A glutamate flanked by two histidines sits on a helix at the centre of the binding site of our target, an IrrE N-terminal-like domain-containing protein. Beside it runs the exposed edge of a strand, which a 64-residue minibinder pairs with its own fourth strand.

Target sequence: MKINVCGVNYEVLQLDEVDNDPSCLGLCVYEKSLIQIKKGISIERKKQTLIHELLHAMLYEAGYYEHDENQVDNLSVVLNQVISQNDIKATLKEIE

Starting binder: MAIEREWWEDLDGFKVRILKMDDGYFYAYIYRPDGTPVLRYYFDPDSTEEDVRRVVRRAVRRLQ

Backbone model:
């Protein structure tokens, strides 16, 4: 599947083994706009991992190359909740 | 979640930042010598520091 970030299409792949190594749960390849996620984890863990990687991609595409992992972890949990519990697109259309 | 350990390594000119979180997870960031991020890894909590180093060294070799 794909996620567009500032005009860049990140491809998201679910794989039996990420980077051909059982120790890897996820990988972001910034130069290829590629995110790999391990299939064998729970759906909720996959969703949280994807939102986490999305925040890193957003920071990268905005030109921020140093990421505070504690801040990203905390923000990604909040972002996941906001997106999961709300229809953001519909809400924004209501403002006008 | 808090960072339990964080350290940097230089691998063939690439800068590697390794984080261990207090819940057992490792992260690794690989930067080109110019500071541009290239790869970001997320590891299984059962992974050891040796697993992380193996993956990171292999990744740096592929980037050359």

All structures and changes in binding described here are computed, not measured at the bench.

At the start, binder V38, R40 and Y42 form backbone hydrogen bonds along that edge, and R40 reaches the central trio, target H52, E53 and H56. The binder's helix, together with its Y41 and F43, meets the target loop from D19 to C24. Each mutant is built on, and compared with, the best design so far, called the reference.

Introduce Y31E and P37D, and what you get is a predicted decline in binding. The binder's loop proline rests against target Y30, Y60 and Y65, whereas aspartate keeps only Y30. On the third strand, position 31 loses its faint touch on target Y65. Acidic groups probably suit this aromatic patch poorly, though neither substitution is tested alone.

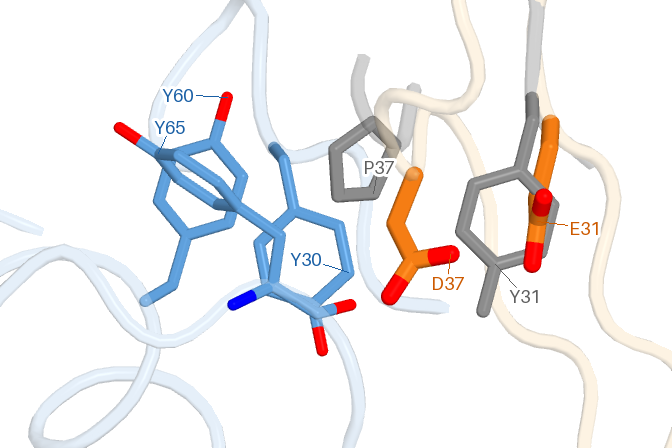
P37D and Y31E, with old side chains in gray, new ones in orange, and target Y30, Y60 and Y65 in blue. Here and below, any dashes link polar atoms that lie close in one sampled model; the description keeps to bonds found in a majority of the models.

Following Y25Q, Y31M and P37I, predicted affinity is about maintained. Glutamine on the third strand gives up the tyrosine's hydrogen bond to target R45, and methionine finds no steady partner. Isoleucine lies against target Y30, Y65 and H67, suggesting that the patch accepts another nonpolar group. A tie leaves the reference unchanged.

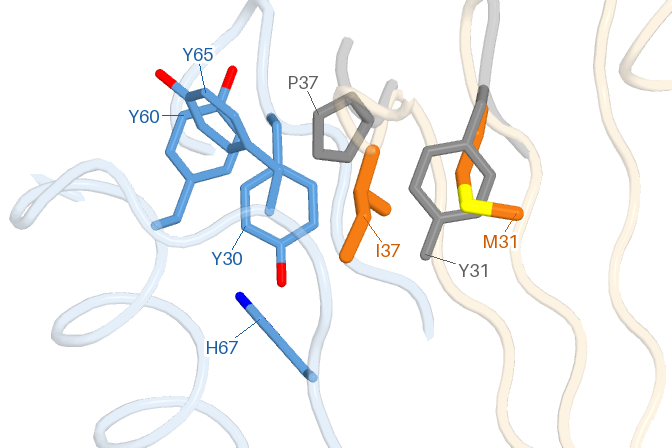
P37I and Y31M beside target Y30, Y60, Y65 and H67.

The F43Y mutant is predicted to engage the target less strongly than the reference. Tyrosine preserves the packing against target S23 and C24 and adds a hydrogen bond to D21. However, binder R54 and V55 lose their hold on D21, and binder S47 its bond to S23. The new contact may cost more than it earns.

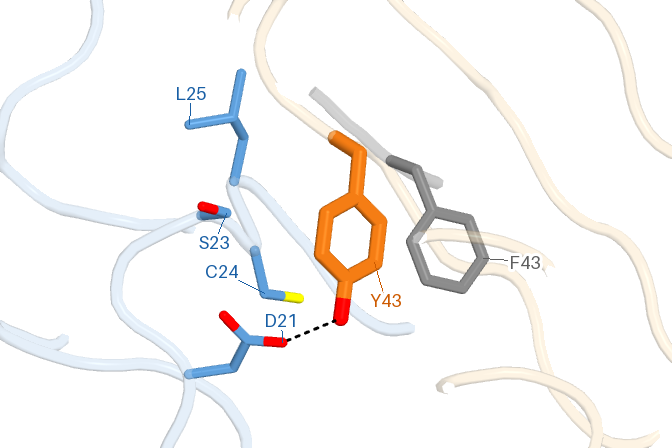
F43Y with target D21, S23, C24 and L25.

In the R54K mutant, the modelled interaction is weakened. Arginine on the binder's helix forms a salt bridge with target D21, but lysine makes no lasting contact. Charge alone is apparently insufficient, perhaps because lysine lacks arginine's reach and broad hydrogen-bonding head.

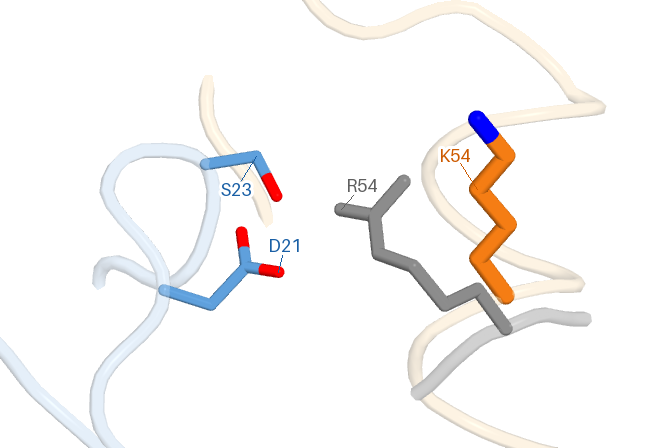
R54K near target D21 and S23.

The mutant carrying R17K and F43Q is expected to bind worse. Lysine on the second strand loses arginine's hydrogen bond to the backbone of target H67. Glutamine stays against target C24 but trades ring packing on S23 for a hydrogen bond. Either substitution could be responsible.

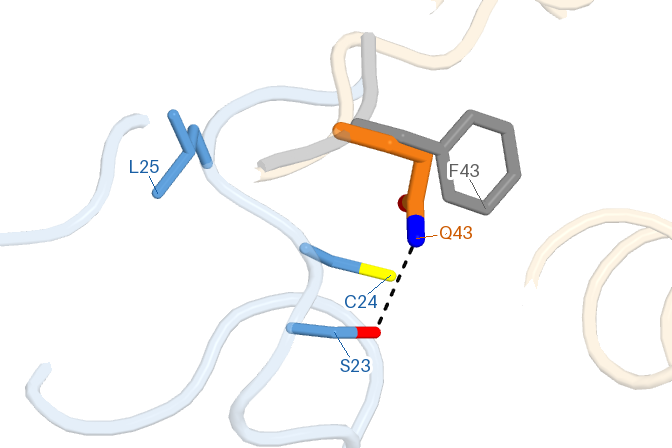
F43Q with target S23, C24 and L25.

The predicted effect of P37E, Y41K and D44Q is that binding gets far weaker. No reliable bound arrangement emerges, so there are no new contacts to read. In the reference, binder Y41 hydrogen-bonds to target D19 and covers C24 and L27. Losing that ring is one plausible cause, and placing an acid by the aromatic patch is another.

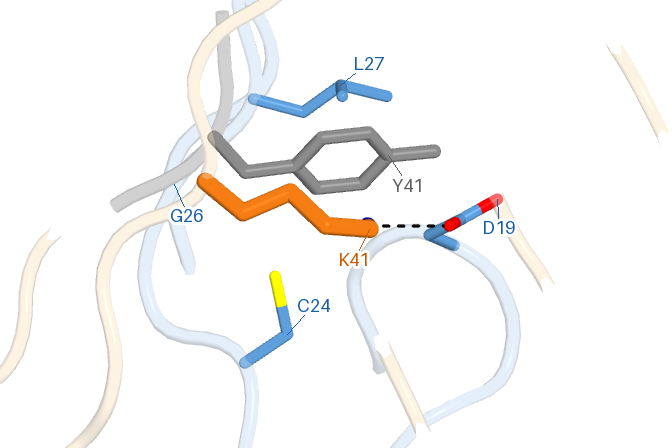
Y41K with target D19, C24, G26 and L27.

Introduce Y31V, D44A and R54L, and computed binding declines. Alanine retains the binder loop's backbone bond to target S23 and its packing on S23 and L25, while valine forfeits only a glancing contact. Leucine cannot form the salt bridge to target D21, which makes it the natural suspect after R54K.

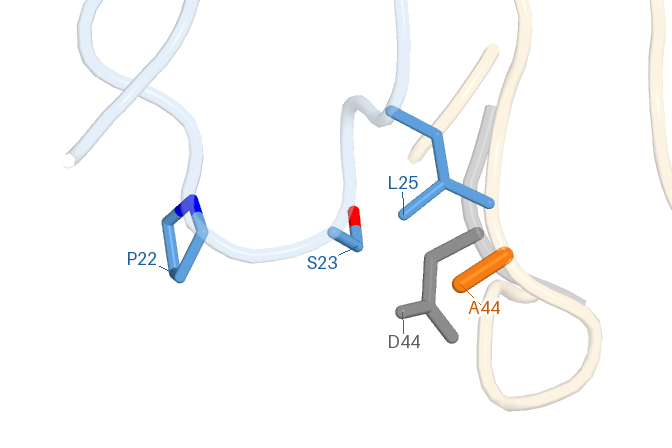
D44A beside target P22, S23 and L25.

Predicted affinity following R40Y holds roughly level. Arginine's salt bridges to target E53 and E69 disappear, but tyrosine nestles among target Y30, H52, E53 and H56 and hydrogen-bonds to H52 and E69. This pocket seems to accept a polar ring in place of a positive charge. The substitution is not kept.

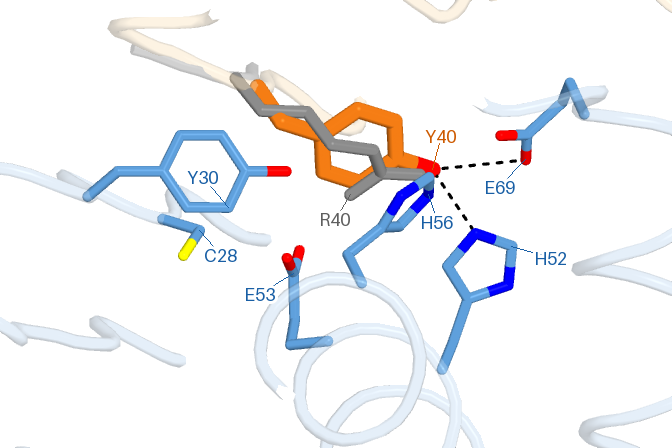
R40Y among target C28, Y30, H52, E53, H56 and E69.

With Y41F and F43Y, the binder is predicted to engage the target far less strongly. Phenylalanine lacks the hydroxyl that bonded to target D19 and also leaves C24, while binder R54 again loses target D21. Since F43Y alone costs less, the hydroxyl of binder Y41 probably matters.

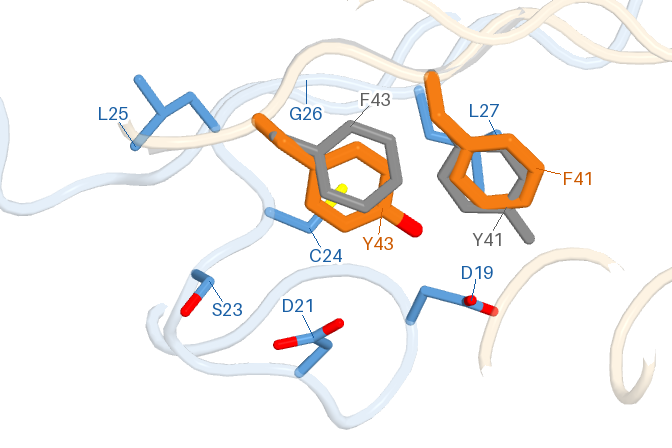
Y41F and F43Y with target D19, D21, S23, C24 and L27.

In the mutant combining F43Y, D44H and S47T, the computed interaction is weakened. Histidine keeps the backbone bond to target S23, but threonine loses the serine's bond to that residue. The bridge from binder R54 to target D21 is absent once more, so F43Y may be explanation enough.

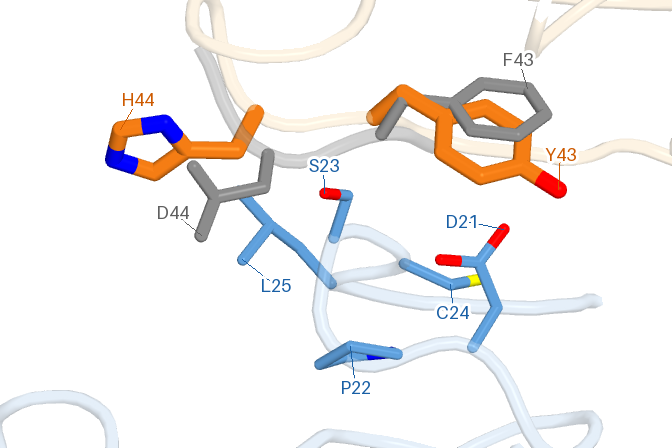
F43Y and D44H along target residues D21 to L25.

The mutant with A2D, L39F and D44L is predicted to bind about as well as the reference, and is set aside. Binder position 2 still only grazes target N70. Phenylalanine on the fourth strand covers target L27 and V29 as leucine did, and the new leucine at 44 adds packing against target K38. These positions appear fairly tolerant.

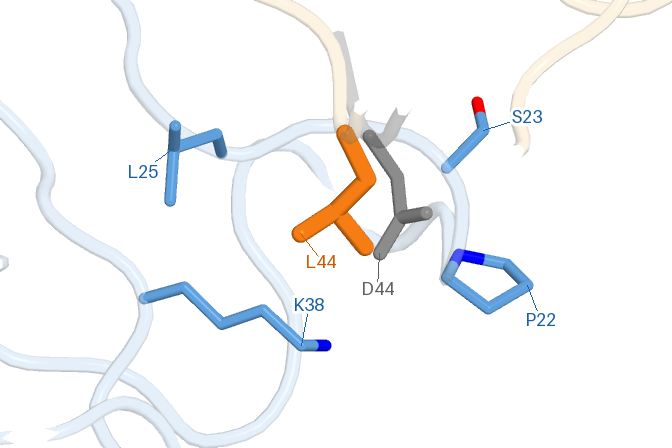
D44L with target P22, S23, L25 and K38.

The expected effect of F43Y with R58L is much weaker binding. The complex cannot be placed with confidence. R58, on the binder's helix, only brushes target N20 in the reference, so its contacts do not explain a loss beyond that of F43Y. Removing positive charge near an acidic loop may contribute.

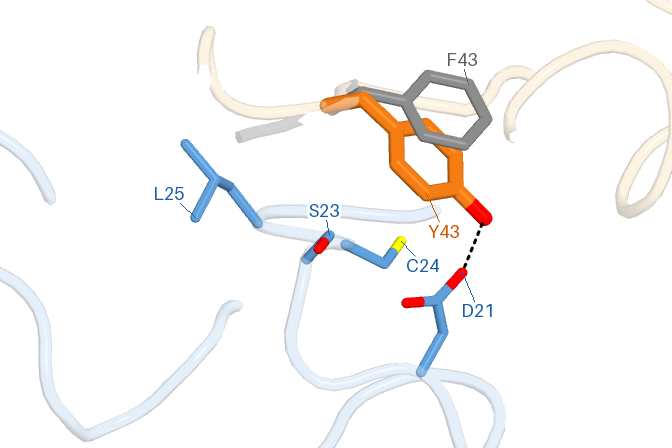
F43Y beside target D21, S23, C24 and L25.

Introduce Y25L and D51L, and the result is a steep decline in predicted binding. Leucine at binder position 25 scarcely reaches target L25 and R45, and R45 loses its hydrogen bonds from binder positions 25 and 42. On the helix, position 51 still meets target S23. Yet an earlier mutant tolerated Y25Q, so loss of the tyrosine is unlikely to be the whole explanation.

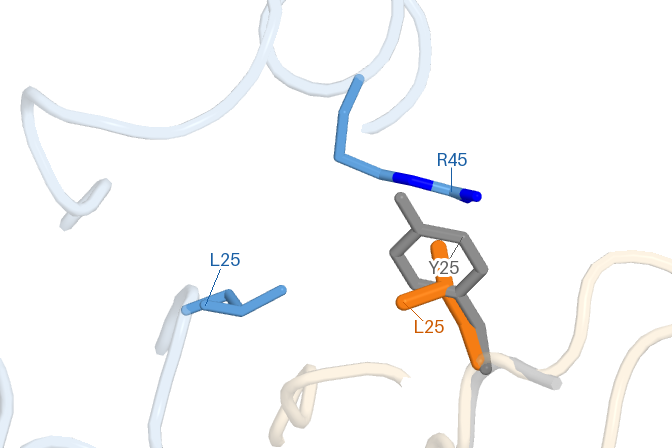
Y25L near target L25 and R45, with the old binder laid onto the new pose.

Following M1N, Y42I and S47A, predicted affinity increases. Asparagine at the binder's amino terminus hydrogen-bonds to target D73, which methionine hardly reached, and binder D44 gains a salt bridge to target K38. Isoleucine preserves the backbone pairing with target L25 and G26, although the tyrosine's bond to R45 and the serine's to S23 are lost. The credit cannot be divided, and all three substitutions enter the reference.

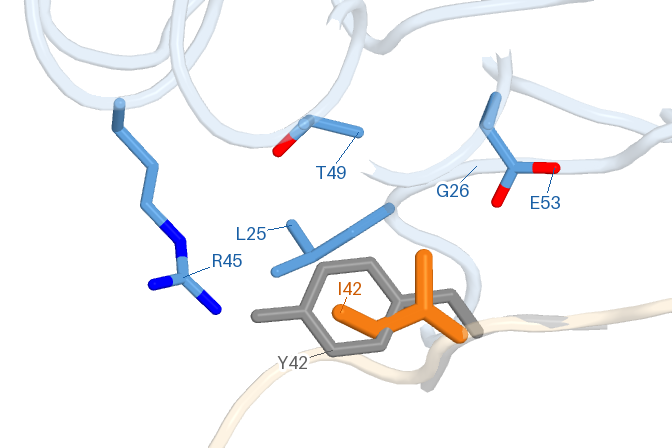
Y42I with target L25, G26, R45, T49 and E53.

The P37L mutant is predicted to engage the target more strongly than this new reference. Leucine retains proline's contacts with target Y30, Y60 and Y65 and adds a backbone hydrogen bond to Y60, while binder Y31 now bonds to the backbone of Y65. A nonpolar side chain without proline's backbone constraint may let the loop settle better. P37L is carried forward.

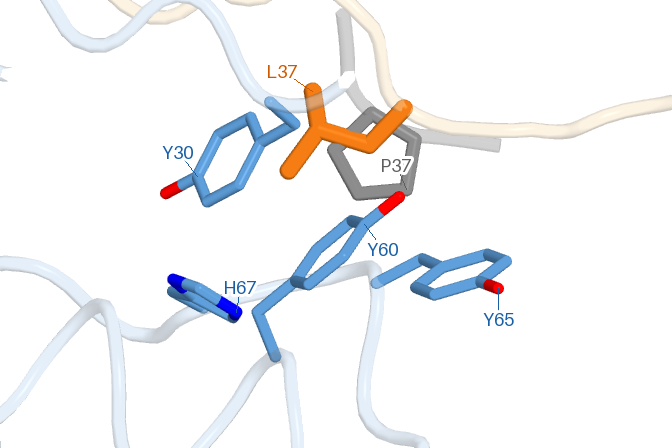
P37L against target Y30, Y60, Y65 and H67.

In the D44V mutant, the modelled interaction is essentially preserved. Like aspartate, valine makes the backbone bond to target S23 and lies against S23 and L25. The main chain appears to do most of the work here, and the reference keeps its aspartate.

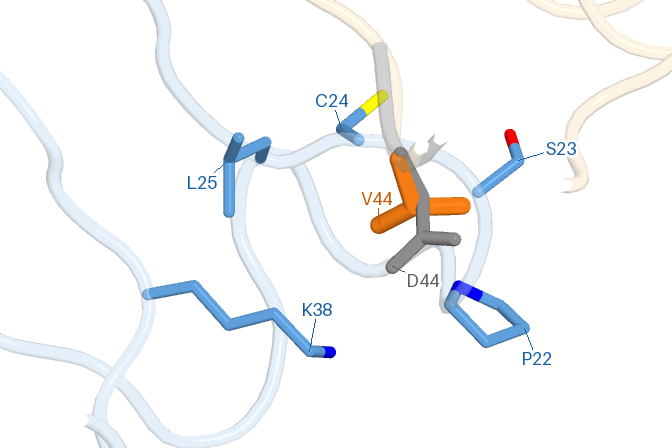
D44V with target P22, S23, C24, L25 and K38.

The mutant bearing R40H and I42A is predicted to bind better. Histidine replaces arginine's salt bridge to target E53 with hydrogen bonds to E53, H56 and E69, still resting against Y30 and H56. Alanine gives up packing on target L25 but holds the strand pairing. A compact ring that can both donate and accept hydrogen bonds plausibly suits the pocket, although neither substitution is isolated. Both join the reference.

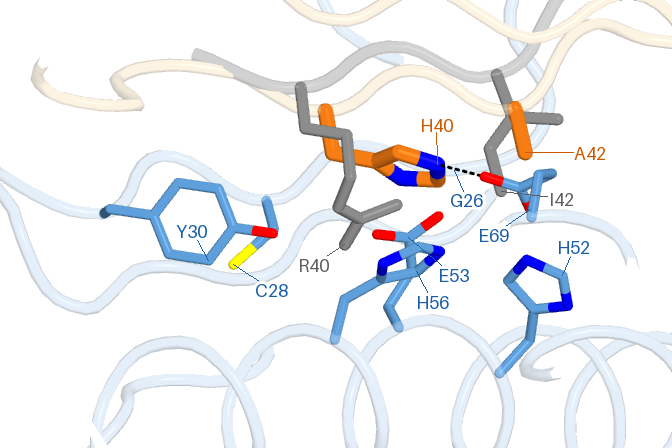
R40H and I42A with target G26, C28, Y30, H52, E53, H56 and E69.

Computed affinity following A2T is about unchanged. Threonine, like alanine, merely skims target N70, so this position near the binder's terminus seems to contribute little. Alanine stays.

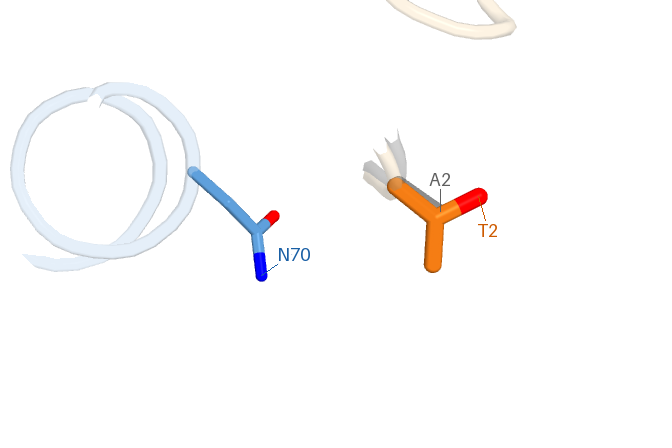
A2T beside target N70.

The R17Y mutant is expected to engage the target about as strongly as the reference, and is not adopted. Tyrosine loses arginine's hydrogen bond to the backbone of target H67, but binder Y29 picks up a bond to that backbone, which may compensate.

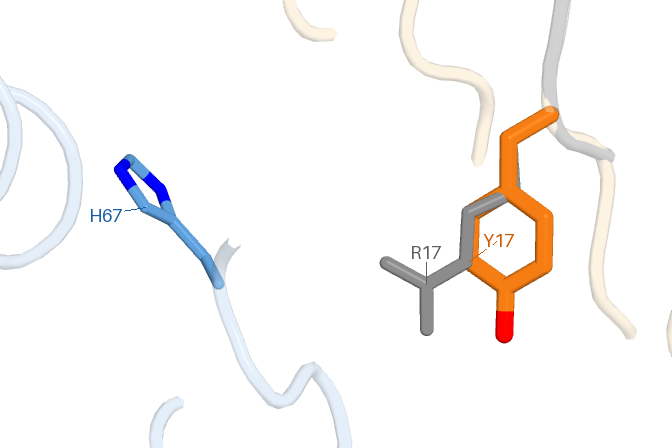
R17Y beside target H67.

The best design overall therefore carries M1N, P37L, R40H, Y42A (by way of isoleucine) and S47A. It is predicted to bind far better than the starting binder, with a confidently modelled interface.

Final binder: NAIEREWWEDLDGFKVRILKMDDGYFYAYIYRPDGTLVLHYAFDPDATEEDVRRVVRRAVRRLQ

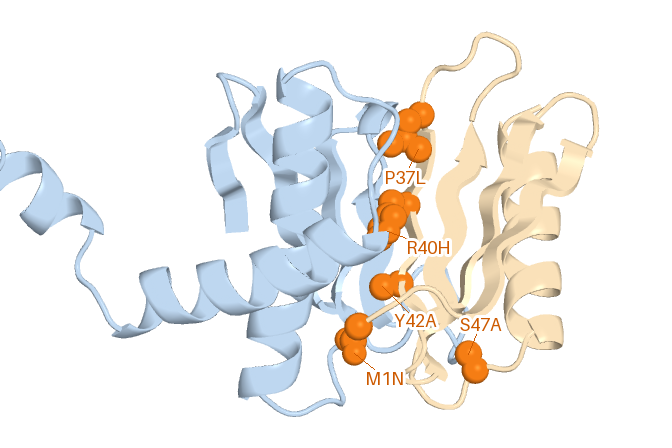
The whole final complex, with the target pale blue, the binder pale orange and side chains that differ from the start as orange spheres.

For this target, the predictions favor a binder strand whose backbone pairs with target L25 to Y30 through positions 38, 40 and 42, with position 44 extending the pairing to target S23. Side chains at 42 and 44 seem secondary, and alanine suffices at 42 alongside H40. Position 40 suits a hydrogen-bonding side chain that fits among the target's histidines and glutamates: arginine and tyrosine serve similarly, and histidine appears in the best design. Position 37 favors leucine against the target's tyrosines, and asparagine at position 1 may help by reaching target D73.

Facing the target's acidic loop, the predictions favor keeping the binder's tyrosine at 41, phenylalanine at 43 and arginine at 54, and perhaps arginine at 58. They argue directly against tyrosine at 43 and lysine at 54. From combined substitutions only, they also discourage acids at 37, glutamine at 43, loss of the hydroxyl at 41, and paired leucines at 25 and 51.